# Designing a minibinder for a SUKH-4 immunity protein

The binder covers a surface where aromatic side chains and a helical arginine lie among acidic residues. This patch belongs to the target, a SUKH-4 immunity protein from an Actinomycetes toxin-antitoxin system.

Target sequence: MLTRPRIRTLPRCGRRSGRRLCAMYEATLPVPPTFDELSSWAGPQRVVRATAAGLASWRLPAEQVDALVSSGVPVLDSIVEDVVLRREARWYRLAQTSPTTSDWFFTAEPDSGRVFQRYDGNDGARLVNSSINHWLCSLHWLGSLLATSHAIAHWDESGELEEAAQGEMEQLRDRIGRLDPPAVAGGRHDRLFWPAVLDRWLY

Starting binder, 78 residues: SEETEKILENVAKYLKRELGASEEDVEAFFEDNAEFLAEEIAALKKAGPKDKRARLSFLEKVDARYQAWNEEQRRKRQ

Co-folded model of the target and the binder:
């Protein structure tokens, strides 16, 4: 059996000052979960990948376009129930709660790729994540947690399970905050999607 | 009903854990806002009590109502 080592190197960016900024930028951009990782809890038919052709008119950083094409967006019951991936006048609509009765939906901001939760007929929005890559990581961690946690599935059966489930939600919130500090900073339920969802998840 | 009682029990837990409500505050809030709660609980029951999205939306409304009510209670006591 032949063994083939694979070594990949990143090209060096610029020289003196540009080198450090380029490396820092690349090092801080999260790697999205793979299609297979998302599929492991969502099911492969519940992970929707874009096509390059479908995103051709979208103005987003290349890494975020690549994430939508190669990783996809997982369905996560109650959070992402309908993946749409549609260009609209003010934003790119990523997903919504229902194809027919959605009150809220997720959008990517053109150019930056910041993800917001928005509502039909309302100008209010909550920041969700700093980029599509951060968003997919956060969805993956929640989806994985819900698929595997005994305490969250059974939280109302005892005080011990309730405390453990709350602790797991706090750990997830902290993990998202380490990945994407703006997504959690200040913890305001009226401004920030992840605190609003995770702090209310059990009740 | 059993379903309504369970929903109110979960609201009480949420108010105490996340908003720092005392048992007395919860009971007063339930009494002062019974009509609001009855309407929102009816809407939640129509959506299905296991529908997490509907439950999150319900708790968002209750949270906002409690904070407005609690601010008014503090103003009255000053």
């Amino acid at each position: 059996m032949l063994t083939r080592p694979r070594i990949r190197t990143l090209p060096r960016c610029g020289r003196r000052s540009g080198r450090r900024l380029c490396a820092m930028y690349e090092a801080t951009l999260p790697v999205p979960p793979t299609f297979d990782e998302l599929s492991s809890w969502a099911g492969p038919q519940r992970v929707v990948r874009a096509t390059a052709a479908g995103l051709a008119s979208w103005r987003l950083p290349a890494e975020q376009v690549d994430a939508l094409v190669s990783s996809g967006v997982p369905v996560l019951d109650s959070i992402v129930e309908d993946v749409v991936l549609r260009r609209e006048a003010r934003w790119y609509r990523l997903a919504q709660t229902s194809p027919t009765t959605s009150d809220w939906f997720f959008t990517a901001e053109p150019d930056s790729g910041r993800v917001f939760q928005r509502y039909d007929g309302n100008d209010g929005a909550r920041l969700v994540n700093s980029s599509i890559n951060h968003w997919l990581c956060s969805l993956h961690w929640l989806g994985s947690l819900l698929a595997t946690s005994h305490a969250i599935a059974h939280w109302d059966e005892s005080g011990e399970l309730e405390e453990a489930a709350q602790g797991e939600m706090e750990q997830l919130r902290d993990r998202i905050g380490r990945l994407d500090p703006p997504a959690v900073a200040g913890g305001r339920h009226d401004r920030l999607f992840w605190p609003a969802v995770l702090d209310r998840w059990l009740y | 009903s059993e379903e309504t009682e369970k929903i109110l029990e979960n609201v009480a837990k949420y108010l105490k854990r996340e908003l720092g409500a005392s048992e007395e505050d919860v009971e007063a809030f339930f009494e002062d806002n019974a009509e609001f709660l009855a309407e929102e609980i009816a809407a939640l029951k129509k959506a299905g009590p296991k529908d997490k999205r509907a439950r999150l939306s319900f708790l968002e409304k209750v949270d906002a109502r409690y904070q407005a009510w609690n601010e008014e209670q503090r103003r009255k006591r000053q």

Binder helices 1 and 3 meet the target's C-terminal stretch, with Y14, L56 and L59 resting against its R200, W201 and Y203. Below, residues numbered up to 63 are the binder's and higher numbers are the target's.

All structures and effects on binding are computed, not measured. Each variant is compared with the parent, the best design so far.

## L19→Y/K52→V

What do tyrosine at 19 and valine at 52 do? Predicted binding is stronger, and this variant becomes the parent. V52 still touches target W201 but gives up lysine's backbone hydrogen bond there and its S78 contact. Binder R55 now bonds to that backbone, and R53 gains a salt bridge with E81. Position 19 has no lasting target contact in either form, but neither mutation is tested alone.

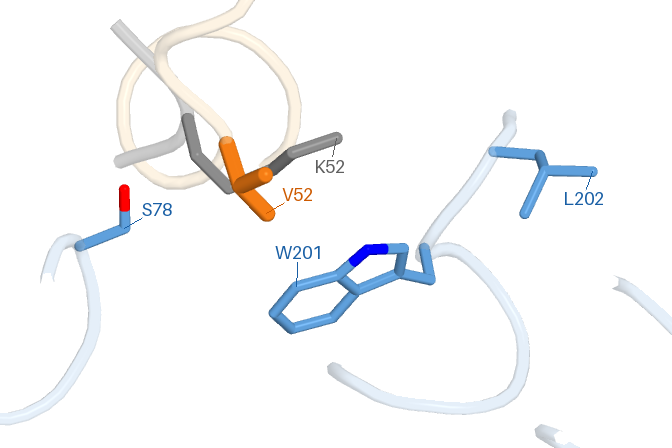
K52→V near target S78, W201 and L202, with the old side chain gray, the new one orange and target residues blue. Throughout, dashed lines are the polar contacts of just the one model drawn; the text counts only contacts that most of the models share.

## V52→K/K61→P

What if lysine returns to 52 and proline enters at 61? The pair is computed to be highly unfavorable, with no reliable placement on the target. The starting design accommodates K52, so suspicion falls on proline, which could distort helix 3 even though K61 makes no steady target contact.

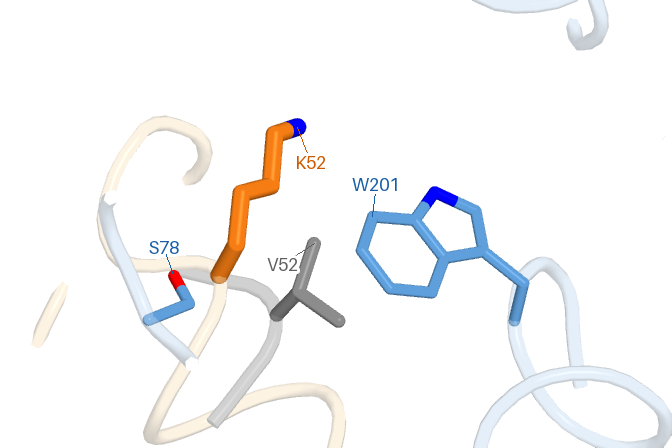
V52→K overlaid on the parent's pose, beside target S78 and W201.

## Y14→G/R17→K

How does helix 1 fare with glycine at 14 and lysine at 17? Predicted binding is much weaker. Glycine loses the tyrosine's hydrogen bond to target R200 and its packing against R200 and Y203. K17 only grazes G187, whereas arginine bonds to the D199 and Y203 backbones, and the binder shifts. Replacing a well-packed ring with flexible glycine is the likelier cause.

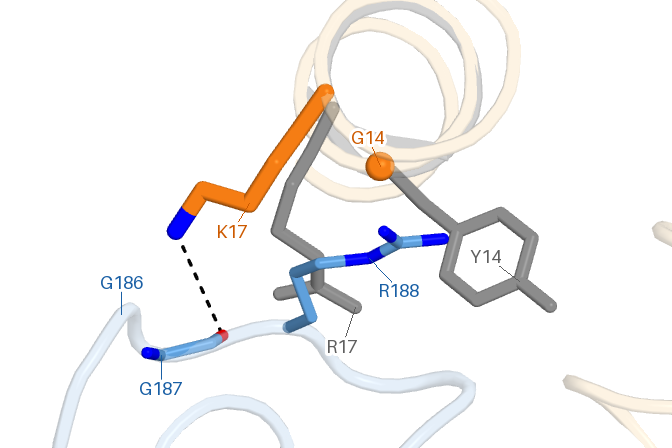
Y14→G/R17→K near target G186, G187 and R188, with the parent overlaid on the new pose.

## V52→L/L59→G

What follows from leucine at 52 and glycine at 59? The change is predicted to destabilize the complex. L52 reaches target I79 and L142 in a shifted pose, but position 59 leaves Y203, and binder K13 loses both E162 and Y203. The new packing apparently fails to repay those losses.

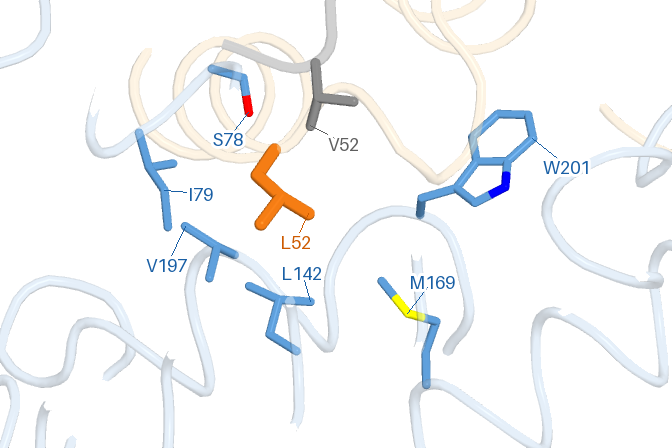
V52→L among target S78, I79, L142 and W201.

## E18→K/V52→R/E60→R

How do three positive side chains affect the complex? They are computed to be unfavorable together. R52 adds contact with target S78 and bonds to the W201 backbone. However, R60 forfeits glutamate's salt bridges with R126 and R200, and K18 puts a like charge near R200. Reversing the charge at 60 plausibly costs the most.

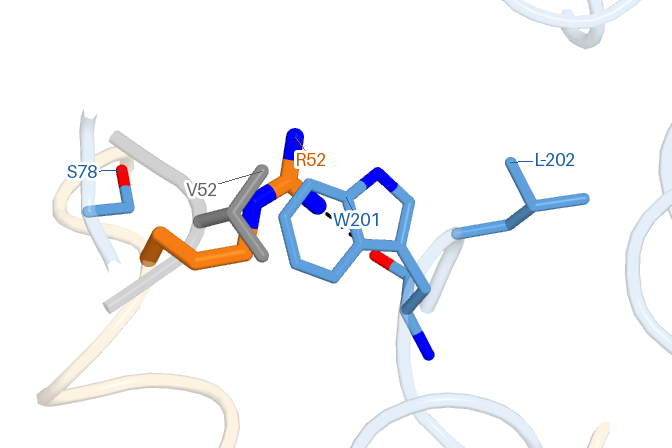
V52→R beside target S78, W201 and L202.

## R53→I/E60→W

What happens when two charged positions on helix 3 turn hydrophobic? Predicted binding is far weaker, and no dependable pose emerges. In the parent, R53 pairs with target E81 and D103, and E60 with R126 and R200. Neither replacement can form salt bridges, which probably explains the result.

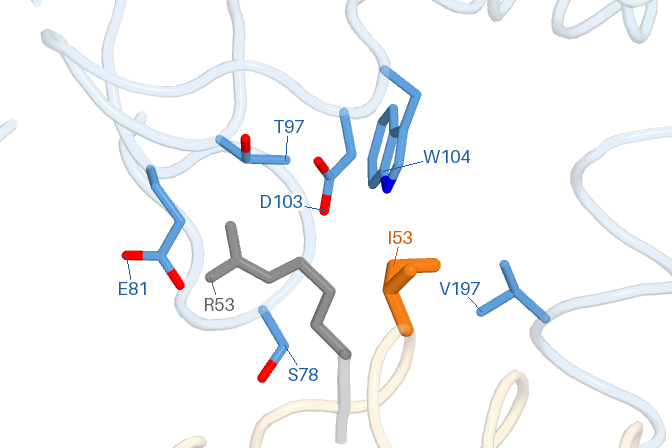
R53→I near target E81, T97, D103 and W104.

## N10→F/V52→M

Do phenylalanine at 10 and methionine at 52 suit this surface? They are predicted to destabilize the complex severely, leaving the binder's position uncertain. The parent's N10 lies against target Y203 and its V52 against W201. Hydrophobic replacements seem reasonable beside these rings, so the contacts offer no clear explanation.

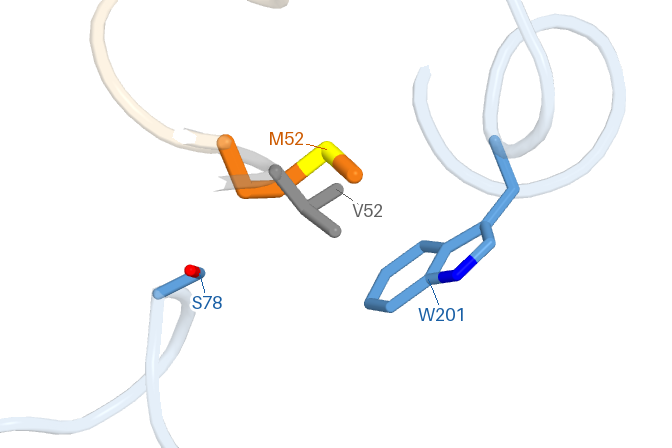
V52→M beside target S78 and W201.

## N10→F/V52→Q

And if glutamine at 52 accompanies the same phenylalanine? This too is computed to be very unfavorable. No trustworthy pose shows what becomes of the Y203 and W201 contacts. N10→F is the shared suspect, although both variants also remove V52.

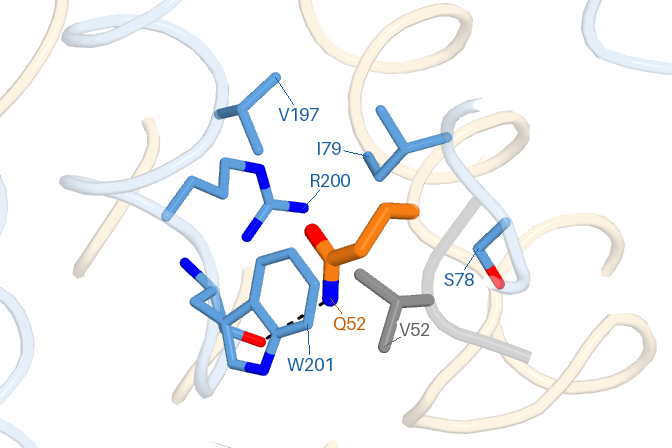
V52→Q near target S78, I79, R200 and W201.

## V11→A/V52→Q

What about pairing that glutamine with alanine at 11? The pair is predicted to stabilize the complex and is carried forward. Q52 keeps valine's contact with target W201, touches S78 and hydrogen-bonds to the W201 backbone. Position 11 stays off the interface, while binder Y14 gains a bond to H189. Either mutation may contribute, but glutamine's fit here further implicates N10→F in the preceding variant.

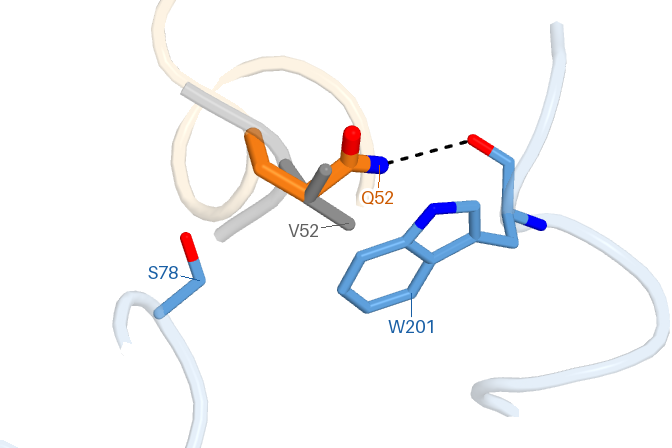
V52→Q beside target S78 and W201.

## R17→K/L59→D/D63→Y

What comes of lysine at 17, aspartate at 59 and tyrosine at 63? Predicted binding is much weaker, with no convincing docked arrangement. Lysine could preserve R17's salt bridge with target E170, so the other mutations look more damaging. D59 puts a charge where leucine covers R200 and Y203, and Y63 removes an acidic partner of R200.

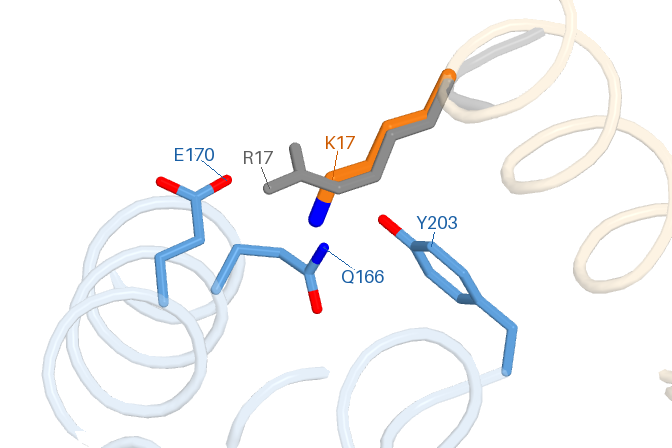
R17→K overlaid on the parent's pose, near target Q166, E170 and Y203.

## N10→R/R17→K/E18→K

How does a more positive helix 1 perform? It is computed to be favorable, giving a new parent. R10 retains asparagine's contact with target Y203, lies against W155 and forms a salt bridge with D156. Unlike phenylalanine, arginine offers both packing surface and a complementary charge. K17 keeps the E170 bridge but loses Q166. K18 bonds to H189 and ends glutamate's like-charge approach to D199, though it now sits near positive R200. The gain belongs to the three mutations jointly.

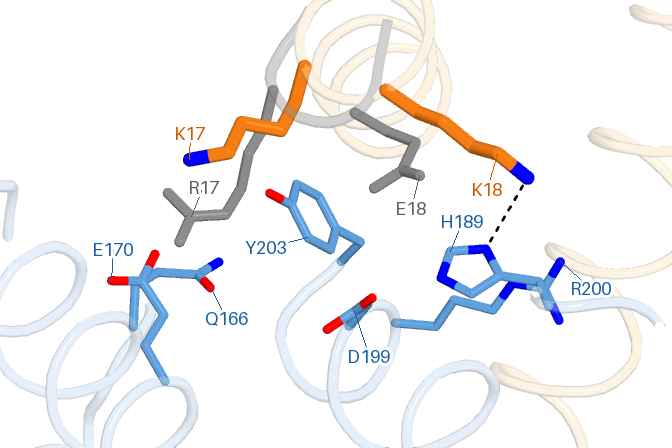
R17→K/E18→K near target E170, H189, D199 and R200.

## R10→V/Q52→I/E60→L

What do branched hydrophobic residues do at 10, 52 and 60? They are predicted to destabilize the complex greatly, and the binder cannot be placed reliably. They cannot reproduce R10's salt bridge with target D156, E60's with R126, or glutamine's side-chain hydrogen bonding to W201. Packing alone seems a poor substitute.

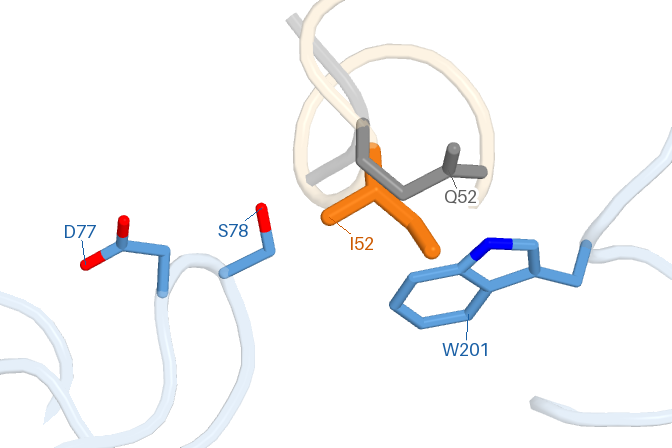
Q52→I overlaid on the parent's pose, beside target D77, S78 and W201.

## K13→Y/L59→T

What if 13 becomes tyrosine and 59 threonine? The result is far weaker predicted binding and an unresolved pose. Both parent residues touch target Y203, while K13 also pairs with E162 and L59 contacts R200. Tyrosine lacks the charge, and threonine is smaller and less suited to a helix, so either could be responsible.

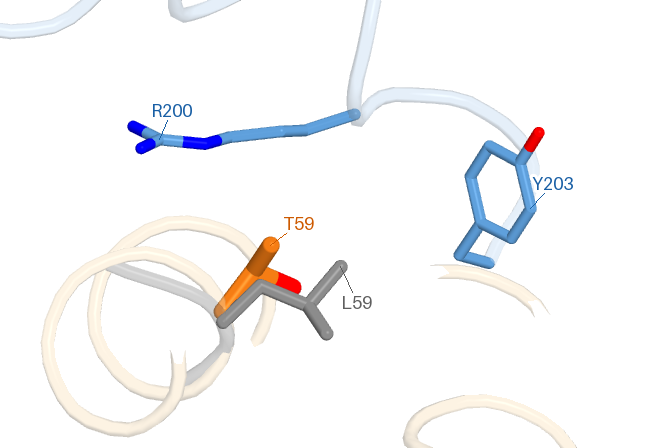
L59→T overlaid on the parent's pose, beside target R200 and Y203.

## R55→E/L56→F/E60→K

How does helix 3 take two charge reversals and a phenylalanine? The combination is computed to be strongly unfavorable, yielding no credible pose. Glutamate cannot donate R55's hydrogen bond to the target's Y203 backbone, and K60 would face R126 with a like charge. Phenylalanine may also crowd leucine's place among V197, R200 and W201.

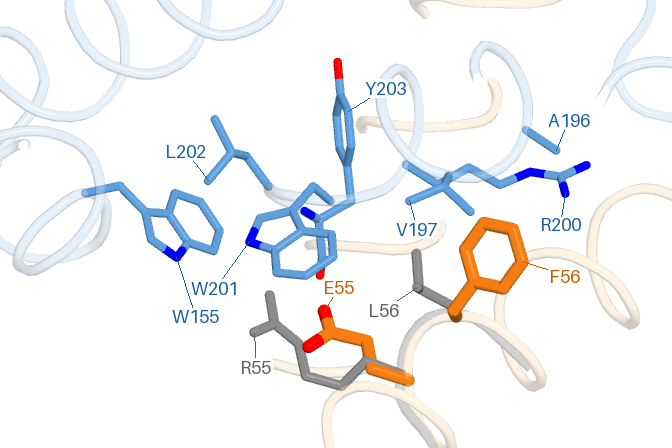
R55→E/L56→F overlaid on the parent's pose, near target V197, R200, W201 and Y203.

## Y14→F/R53→K

What is the effect of two conservative mutations? Predicted binding is much weaker. F14 still rests on target R200 and Y203 but loses tyrosine's hydrogen bonds to H189 and R200. K53 keeps the E81 salt bridge without the one to D103, and binder K18 loses H189. The tyrosine hydroxyl, arginine's broad charged tip, or both appear to matter.

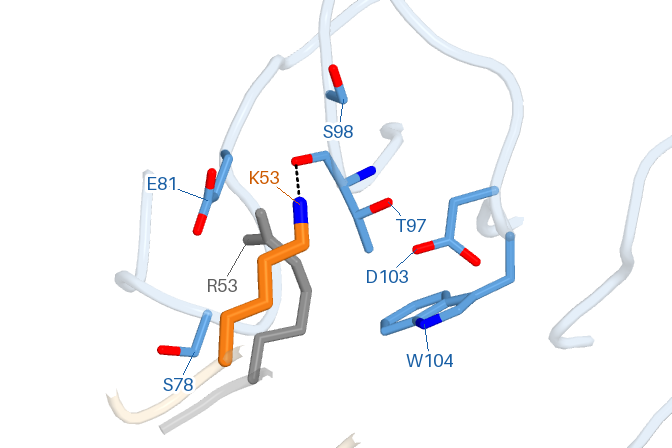
R53→K near target S78, E81, T97 and D103.

## What this target wants from a binder

The best design carries N10→R/V11→A/R17→K/E18→K/L19→Y/K52→Q. Its predicted binding is far stronger than the starting design's, and its interface is modelled with confidence.

Final sequence: SEETEKILERAAKYLKKKYGASEEDVEAFFEDNAEFLAEEIAALKKAGPKDQRARLSFLEKVDARYQAWNEEQRRKRQ

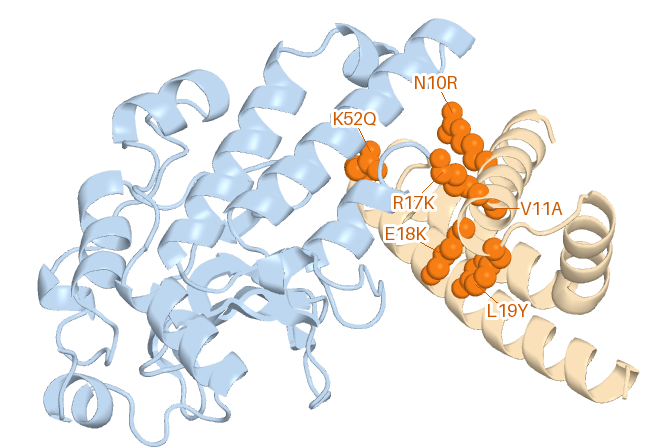
The final complex, with the target pale blue, the binder pale orange and side chains that differ from the start as orange spheres.

The predictions favor a center of binder Y14, L56 and L59 packed around target R200, W201 and Y203, with hydrogen bonds from Y14, Q52 and R55. Around it they favor matched charges: R10, K13 and K17 toward target D156, E162 and E170; R53 toward E81 and D103; and acidic E60 and D63 toward R126 and R200. K18 adds a hydrogen bond to H189.

They disfavor removing the acid at 60, placing small or polar residues at 59, putting phenylalanine or valine at 10, replacing Y14 or R53, and introducing proline into helix 3. Because every variant combines mutations, these preferences for single positions remain inferences.